# Designing a minibinder for a GNAT family acetyltransferase

Our target was a GNAT family acetyltransferase from Eubacteriales.

Target sequence: MEEAIFLPVLSHFENENFWTASGGRMRYRVDPVKGDEENPPSLTAQVWEGPWRLQDSTVEETKSFPMTEEGLEELRVWVMAWQQTINARPPRSLKETLQARDARRAELEEQSKEE

Starting binder: SDALAEFIALIFIDAFMEPGEPDDDEGQEDLFKRLASEVLPEKSLKKIDFKKIYKKAKKKAKGNMKKQRKLLLKALKKAIKKAMSQ

Co-folded model of the target and the binder:
Amino acid sequence: MEEAIFLPVLSHFENENFWTASGGRMRYRVDPVKGDEENPPSLTAQVWEGPWRLQDSTVEETKSFPMTEEGLEELRVWVMAWQQTINARPPRSLKETLQARDARRAELEEQSKEE
Amino acid sequence: SDALAEFIALIFIDAFMEPGEPDDDEGQEDLFKRLASEVLPEKSLKKIDFKKIYKKAKKKAKGNMKKQRKLLLKALKKAIKKAMSQ
Repeated sequence: MEEAIFLPVLSHFENENFWTASGGRMRYRVDPVKGDEENPPSLTAQVWEGPWRLQDSTVEETKSFPMTEEGLEELRVWVMAWQQTINARPPRSLKETLQARDARRAELEEQSKEE
Repeated sequence: SDALAEFIALIFIDAFMEPGEPDDDEGQEDLFKRLASEVLPEKSLKKIDFKKIYKKAKKKAKGNMKKQRKLLLKALKKAIKKAMSQ
């Protein structure tokens, strides 16, 4: 049985606070997105395979949810599904994870040169 | 060796130094220790309280990320070298 994914209460995000944590080899981050006259407030979730922090990682998927109790629950279920998916993969060796980190850093360096 | 201790300290820093990450994410520390066991004996890794070292450096740096990184590197290298000698 997978560990339950913890998420702060909705008011945490309503107060413009983000959240990031992990579930085994899965890591995730949730950012509040402030609404305006045309767009209701939302939650943006990103998932990636650890061990590295977001800036050194390739995001598996980014998804938006309404900033509501229902949207937060949908987000939790979505993150739990990614937790199951990522943790079902064969574990990567330290060498493999370092190679992925270095490849990602090289991609970002190339992107900054094009700007 | 000093080089090995620095390598392990740097990969810890790259895994953990994200602003706003919760102090008590035990899953992340366990993942790091599992990977680090490929280059250090698990017995040695158990002697190191990575969470305590991280929290102490973060508190002392008071939000200065360059200072936090420097403090972390120094403290981690020292702890890893000590664990390797025992």

Every structure and binding effect here was computed rather than measured, and could be mistaken.

## Helix 2 and the acidic residues before it

The first candidate was Q28N/K60E/Q68M. In binder helix 2, Q28 lay against target R27 and hydrogen-bonded to S22 and the P51 backbone. Binder K60 and Q68, in helices 4 and 5, had no lasting contact. With these swaps, predicted engagement with the target was greatly enhanced, and this became the baseline.

N28 kept those contacts and also nestled against target P51, while binder F7 reached target L94. The shorter amide may have fitted more snugly, though the swaps were not separated.

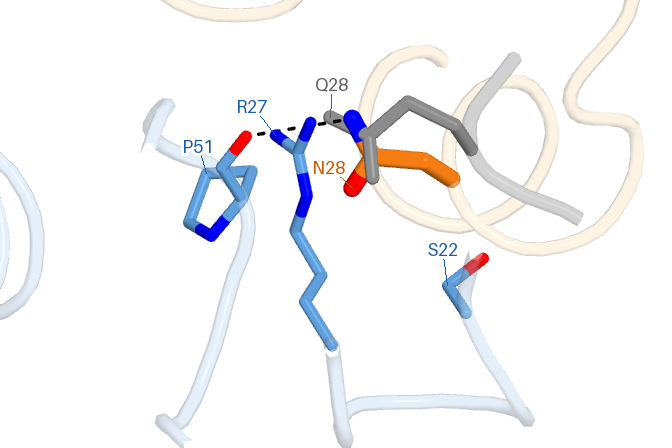
Q28N beside target S22, R27 and P51, with the old side chain gray, the new one orange and target residues blue. Dashes in these pictures mark polar contacts in a single prediction; the discussion ignores those that don't recur across predictions.

Next came E29Y, at a helix 2 position with no steady partner on the target. This was predicted to be an affinity-enhancing change, and it was carried forward. Y29 found no partner either, and binder N28 lost its backbone hydrogen bond to target S22, so the contacts did not explain the gain.

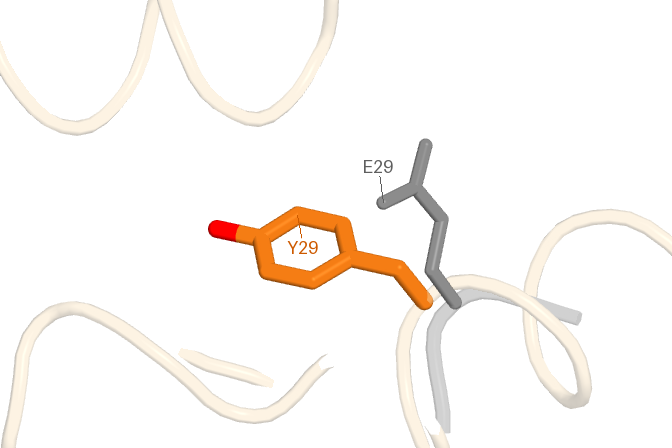
E29Y, with no target residue near enough to draw.

Then we had D14E/M17S/D25S. D14, in helix 1, touched target W52, formed salt bridges with R53, R101 and R105, and bonded backbone to backbone with R53. In the binder's loop, the M17 backbone hydrogen-bonded to target R53, while D25 touched target A21, hydrogen-bonded to S22 and paired with R27. What this did to computed binding, relative to the baseline, was reduce it.

E14 kept target W52, R101 and R105 but lost R53, and both serines only grazed the surface. Probably a longer acid and smaller loop residues suited this polar patch less well.

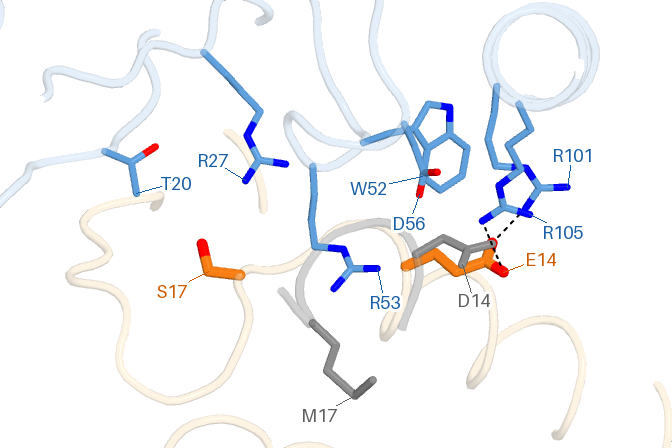
D14E/M17S among target residues including R27, W52, R53, R101 and R105.

E38H changed a helix 2 glutamate that rested on target S93 and L94 and hydrogen-bonded to the L94 backbone. The prediction classed this candidate as strongly affinity-reducing. It could not be placed reliably, so its contacts were unknown. A carboxylate readily accepts hydrogen bonds from the exposed backbone at the start of a helix, and histidine may have been a poor substitute.

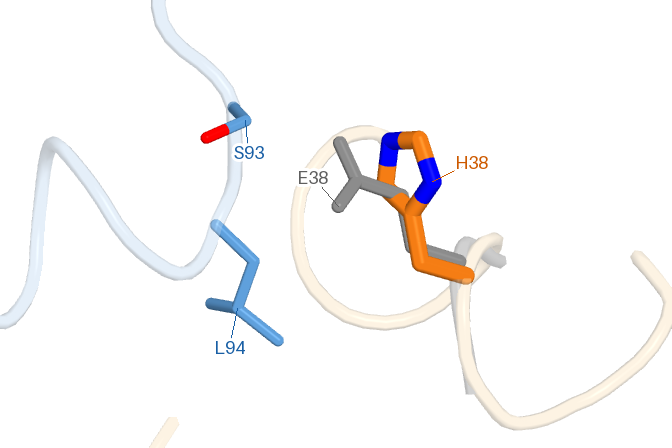
E38H laid onto the earlier design's pose, beside target S93 and L94.

In I8V/P22D/N28Q, helix 1 residue I8 had no regular contact, loop residue P22 lay on target F18 and T20, and N28 held target R27 and P51. Our calculations indicated that this strongly disfavored complex formation.

D22 touched target W19 instead, Q28 only skimmed its neighbors, and binder D25 lost target A21 and R27. Removing a rigid proline may have loosened the loop, and the result was consistent with a preference for the shorter amide.

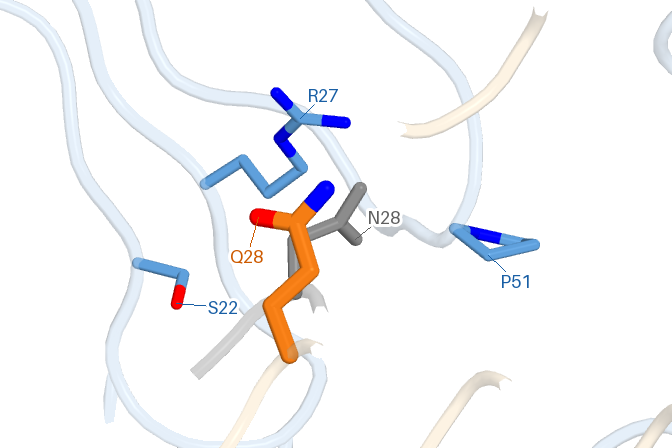
N28Q with target S22, R27 and P51.

N28A/L73K replaced that same asparagine, with its hydrogen bond to the target P51 backbone, and a helix 5 leucine outside the interface. Following these swaps, the modelled complex showed severely impaired binding.

A28 merely brushed target S22, and binder D14 lost its salt bridge to target R53, although binder I11 gained target L94. The missing amide was a plausible cause, but lysine might also have unsettled the binder's fold.

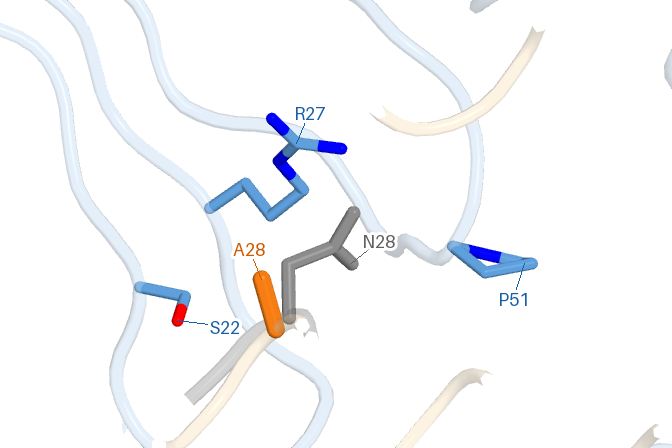
N28A with target S22, R27 and P51.

D14N/E21A removed two binder charges: D14, paired with the target's arginines, and loop residue E21, only faintly in touch with target F18, T20 and R27. With these swaps, engagement was expected to be greatly impaired. No dependable pose emerged. Lost attraction to the arginines was a reasonable suspect, though neither swap was tested alone.

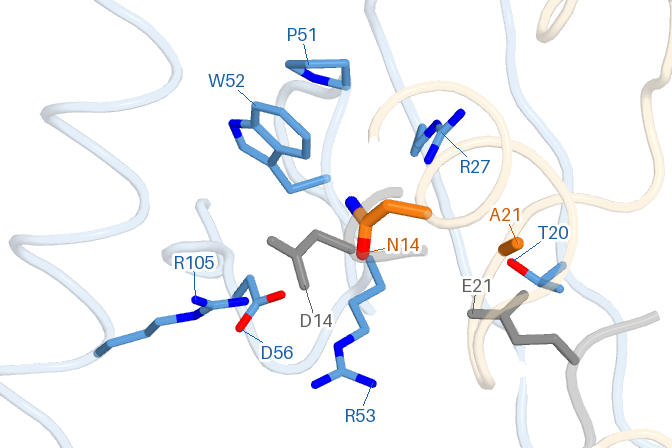
D14N/E21A among target residues including T20, R27, W52, R53 and R105.

P22D/E38R altered the proline lying on target F18 and T20 and the glutamate bonded to target L94. In the model, this was a sharply affinity-reducing change. Again the binder's placement was uncertain. An arginine side chain cannot accept a hydrogen bond as glutamate does, which may have mattered alongside a more flexible loop.

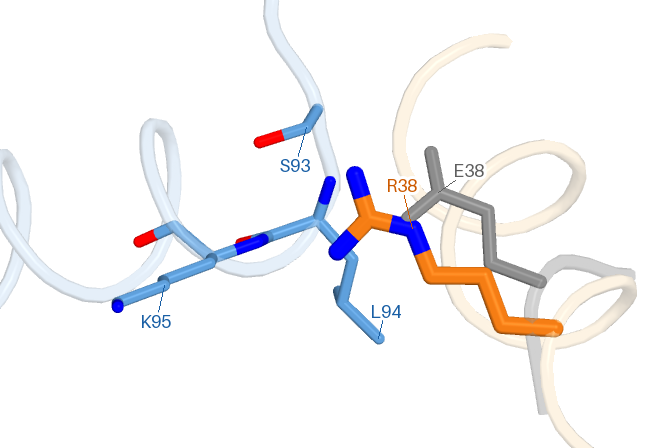
E38R laid onto the earlier design's pose, near target S93, L94 and K95.

## The loop and the face of helix 1

E21Q/Y54K involved the loop glutamate that hovered near target F18, T20 and R27, plus a helix 4 tyrosine with no stable contact. Its predicted effect on binding was to improve it, and both swaps joined the baseline.

Q21 remained peripheral. Binder N28 regained its backbone hydrogen bond to target S22, binder P22 traded target T20 for A21, and binder D25 lost its salt bridge to target R27. The loop may have settled more comfortably, but neither swap could claim the credit alone.

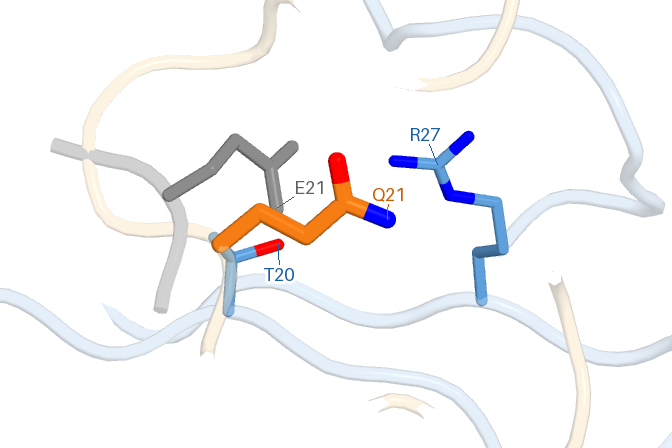
E21Q near target T20 and R27, with the old binder laid onto the new pose.

Then came F7A/D14N/E38Q. F7, in helix 1, covered target L94 and L98, D14 engaged target W52 and the arginines, and E38 met target S93 and L94. The computed classification was strongly affinity-reducing.

A7 retained only target L98, N14 touched target R53 without any salt bridge, and Q38 kept the backbone hydrogen bond but stopped packing against target L94. Binder A15 lost target R27 and W52 too. Less hydrophobic cover and less charge pairing probably both contributed.

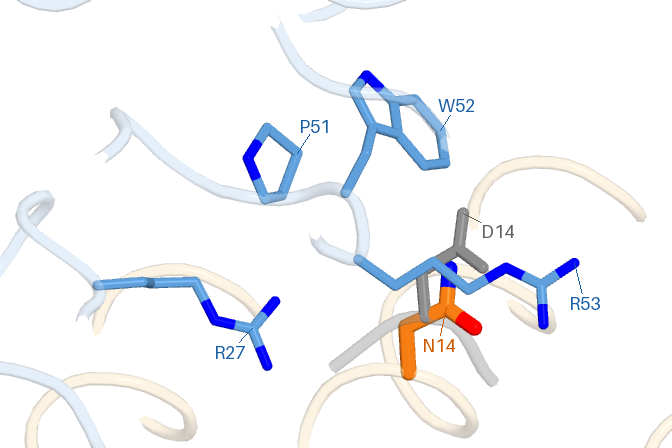
D14N with target R27, P51, W52 and R53, the old binder laid onto the new pose.

In I11F/R34Y, helix 1 residue I11 had leaned on target W52, and helix 2 residue R34 had hydrogen-bonded to the target R92 backbone. Our calculations indicated that the pair heavily disfavored complex formation.

F11 reached target W52 and L94, while Y34 lay on target P91 without the old hydrogen bond. Binder L35 and E38 both lost target S93. The aromatic rings may have nudged helix 2 out of place.

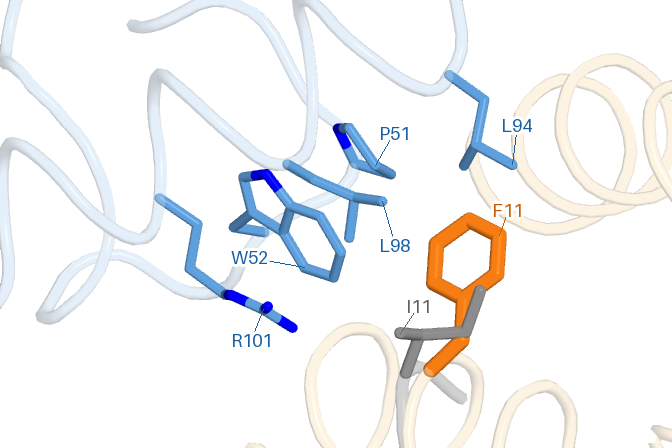
I11F with target P51, W52, L94, L98 and R101.

Q21D changed just the loop glutamine that skirted target T20 and R27. Following this swap, the complex showed weaker predicted binding. D21 scarcely reached target F18, and binder P22 slid from target A21 back to T20. This suggested that an acid here shifted the loop unfavorably, although such faint contacts offered thin evidence.

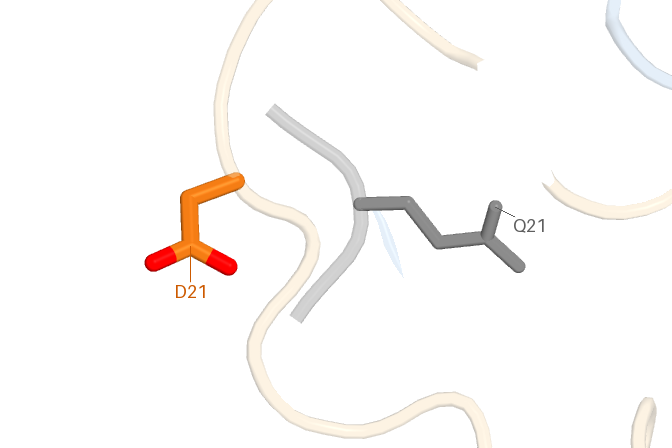
Q21D with the old binder laid onto the new pose and no target residue within drawing range.

I11S/P19N replaced the isoleucine on target W52 and a loop proline at the fringe of target F18 and T20. When the binder took on these swaps, its modelled engagement fell steeply.

S11 still touched target W52, and N19 had no persistent contact. A small polar side chain presumably covered the tryptophan poorly, and losing proline may have slackened the loop.

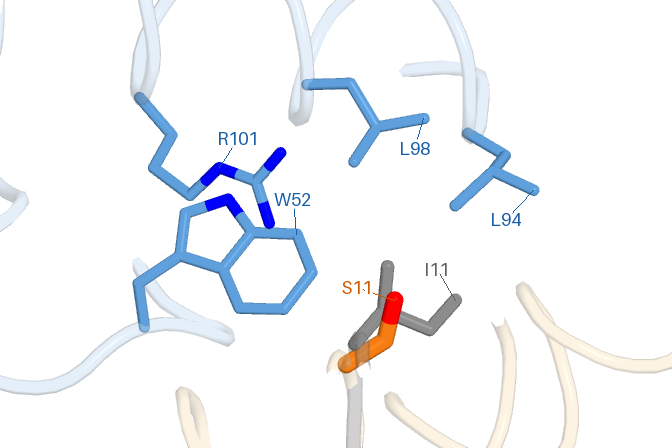
I11S with target W52, L94, L98 and R101.

## Around target S22, R27 and R53

I11A/N28H changed the isoleucine on target W52 together with the asparagine held by target S22, R27 and P51. This was computed to be a strongly affinity-reducing change.

A11 stayed against target W52. H28 kept the hydrogen bond to target P51 and gained one to R27, but lost the S22 bond and the packing on P51. The new bond apparently could not offset a poorer fit at one or both positions.

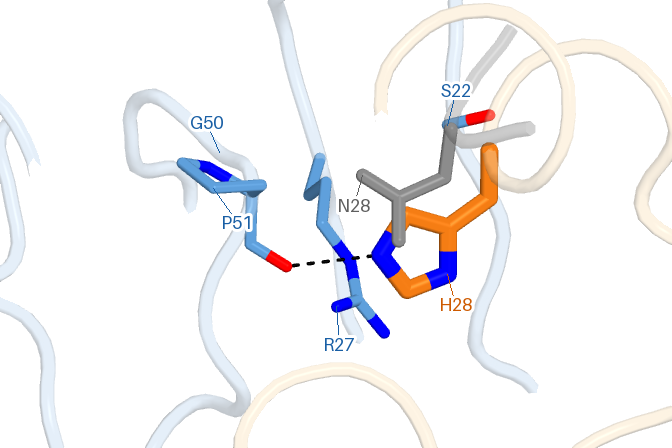
N28H with target S22, R27, G50 and P51.

In G20S/D25L/N28V, loop residue G20 had lightly met target F18 and T20, while D25 and N28 both hydrogen-bonded to target S22. What these swaps did to predicted binding was reduce it drastically.

S20 touched target F18, L25 target A21, and V28 target R27 and P51, but the hydrogen bonds to S22 and P51 vanished. Hydrophobic side chains seemed unable to stand in for polar ones here, even though the loop found new contacts.

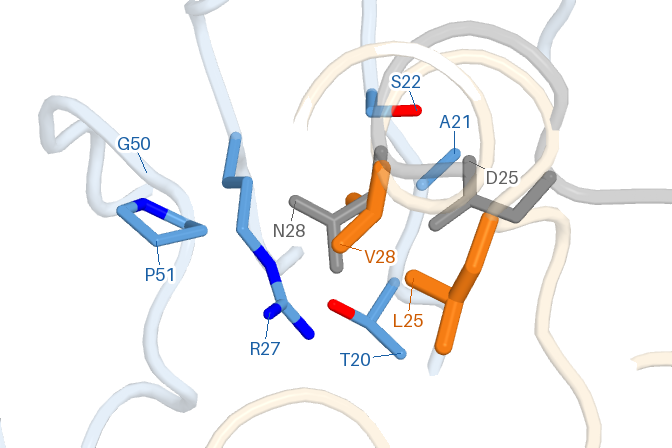
D25L/N28V with target T20, A21, S22, R27, G50 and P51.

E18W/G20I replaced that glycine and the loop glutamate that paired with target R29, lay along R53 and hydrogen-bonded to the L54 backbone. The prediction classed it as strongly affinity-reducing.

W18 kept only the packing on target R53, and I20 touched target A21. Binder D14 and A15 lost their backbone hydrogen bonds to target R53 and R27, respectively. Beyond the lost charge pair, the added bulk may have distorted the end of helix 1.

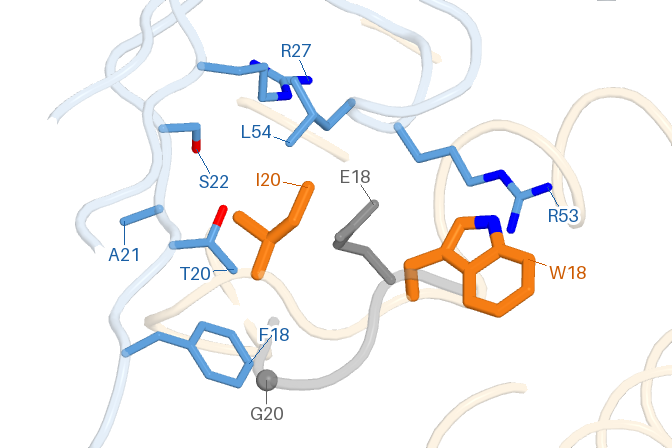
E18W/G20I among target residues including A21, R27, R53 and L54.

## The whole interface

The best design carried E21Q/Q28N/E29Y/Y54K/K60E/Q68M and was predicted to bind far better than the starting binder, with a confidently modelled interface.

Final binder: SDALAEFIALIFIDAFMEPGQPDDDEGNYDLFKRLASEVLPEKSLKKIDFKKIKKKAKKEAKGNMKKMRKLLLKALKKAIKKAMSQ

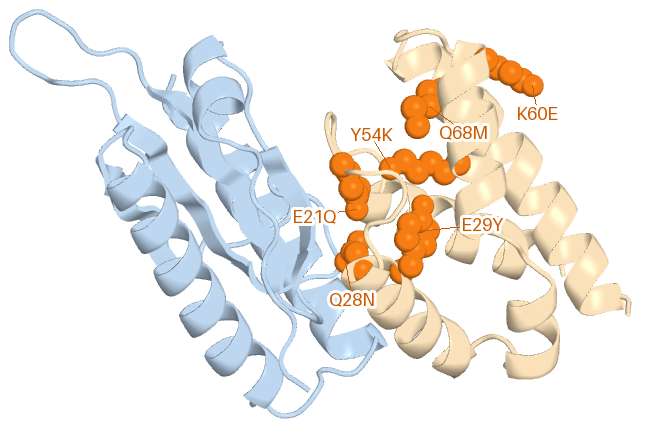
The final complex, with the target pale blue, the binder pale orange and side chains that differ from the start as orange spheres.

So what did this target want? The predictions favored hydrophobic side chains at binder F7, I11, A15, L31, L35 and V39, covering target P51, W52, L94 and L98. They favored acids at binder D14, facing target R53, R101 and R105, and at binder E18, facing target R29. They also favored short polar residues at binder D25 and N28, for target S22 and P51, and E38 for the target L94 backbone. At the edge, binder Q21 beat aspartate and Y29 beat glutamate, for less evident reasons.

The candidates to avoid, by these predictions, were those that neutralized the interface acids, resized I11, replaced N28 or removed the loop prolines. Most of those swaps came in groups, so the case against any single one remained an inference.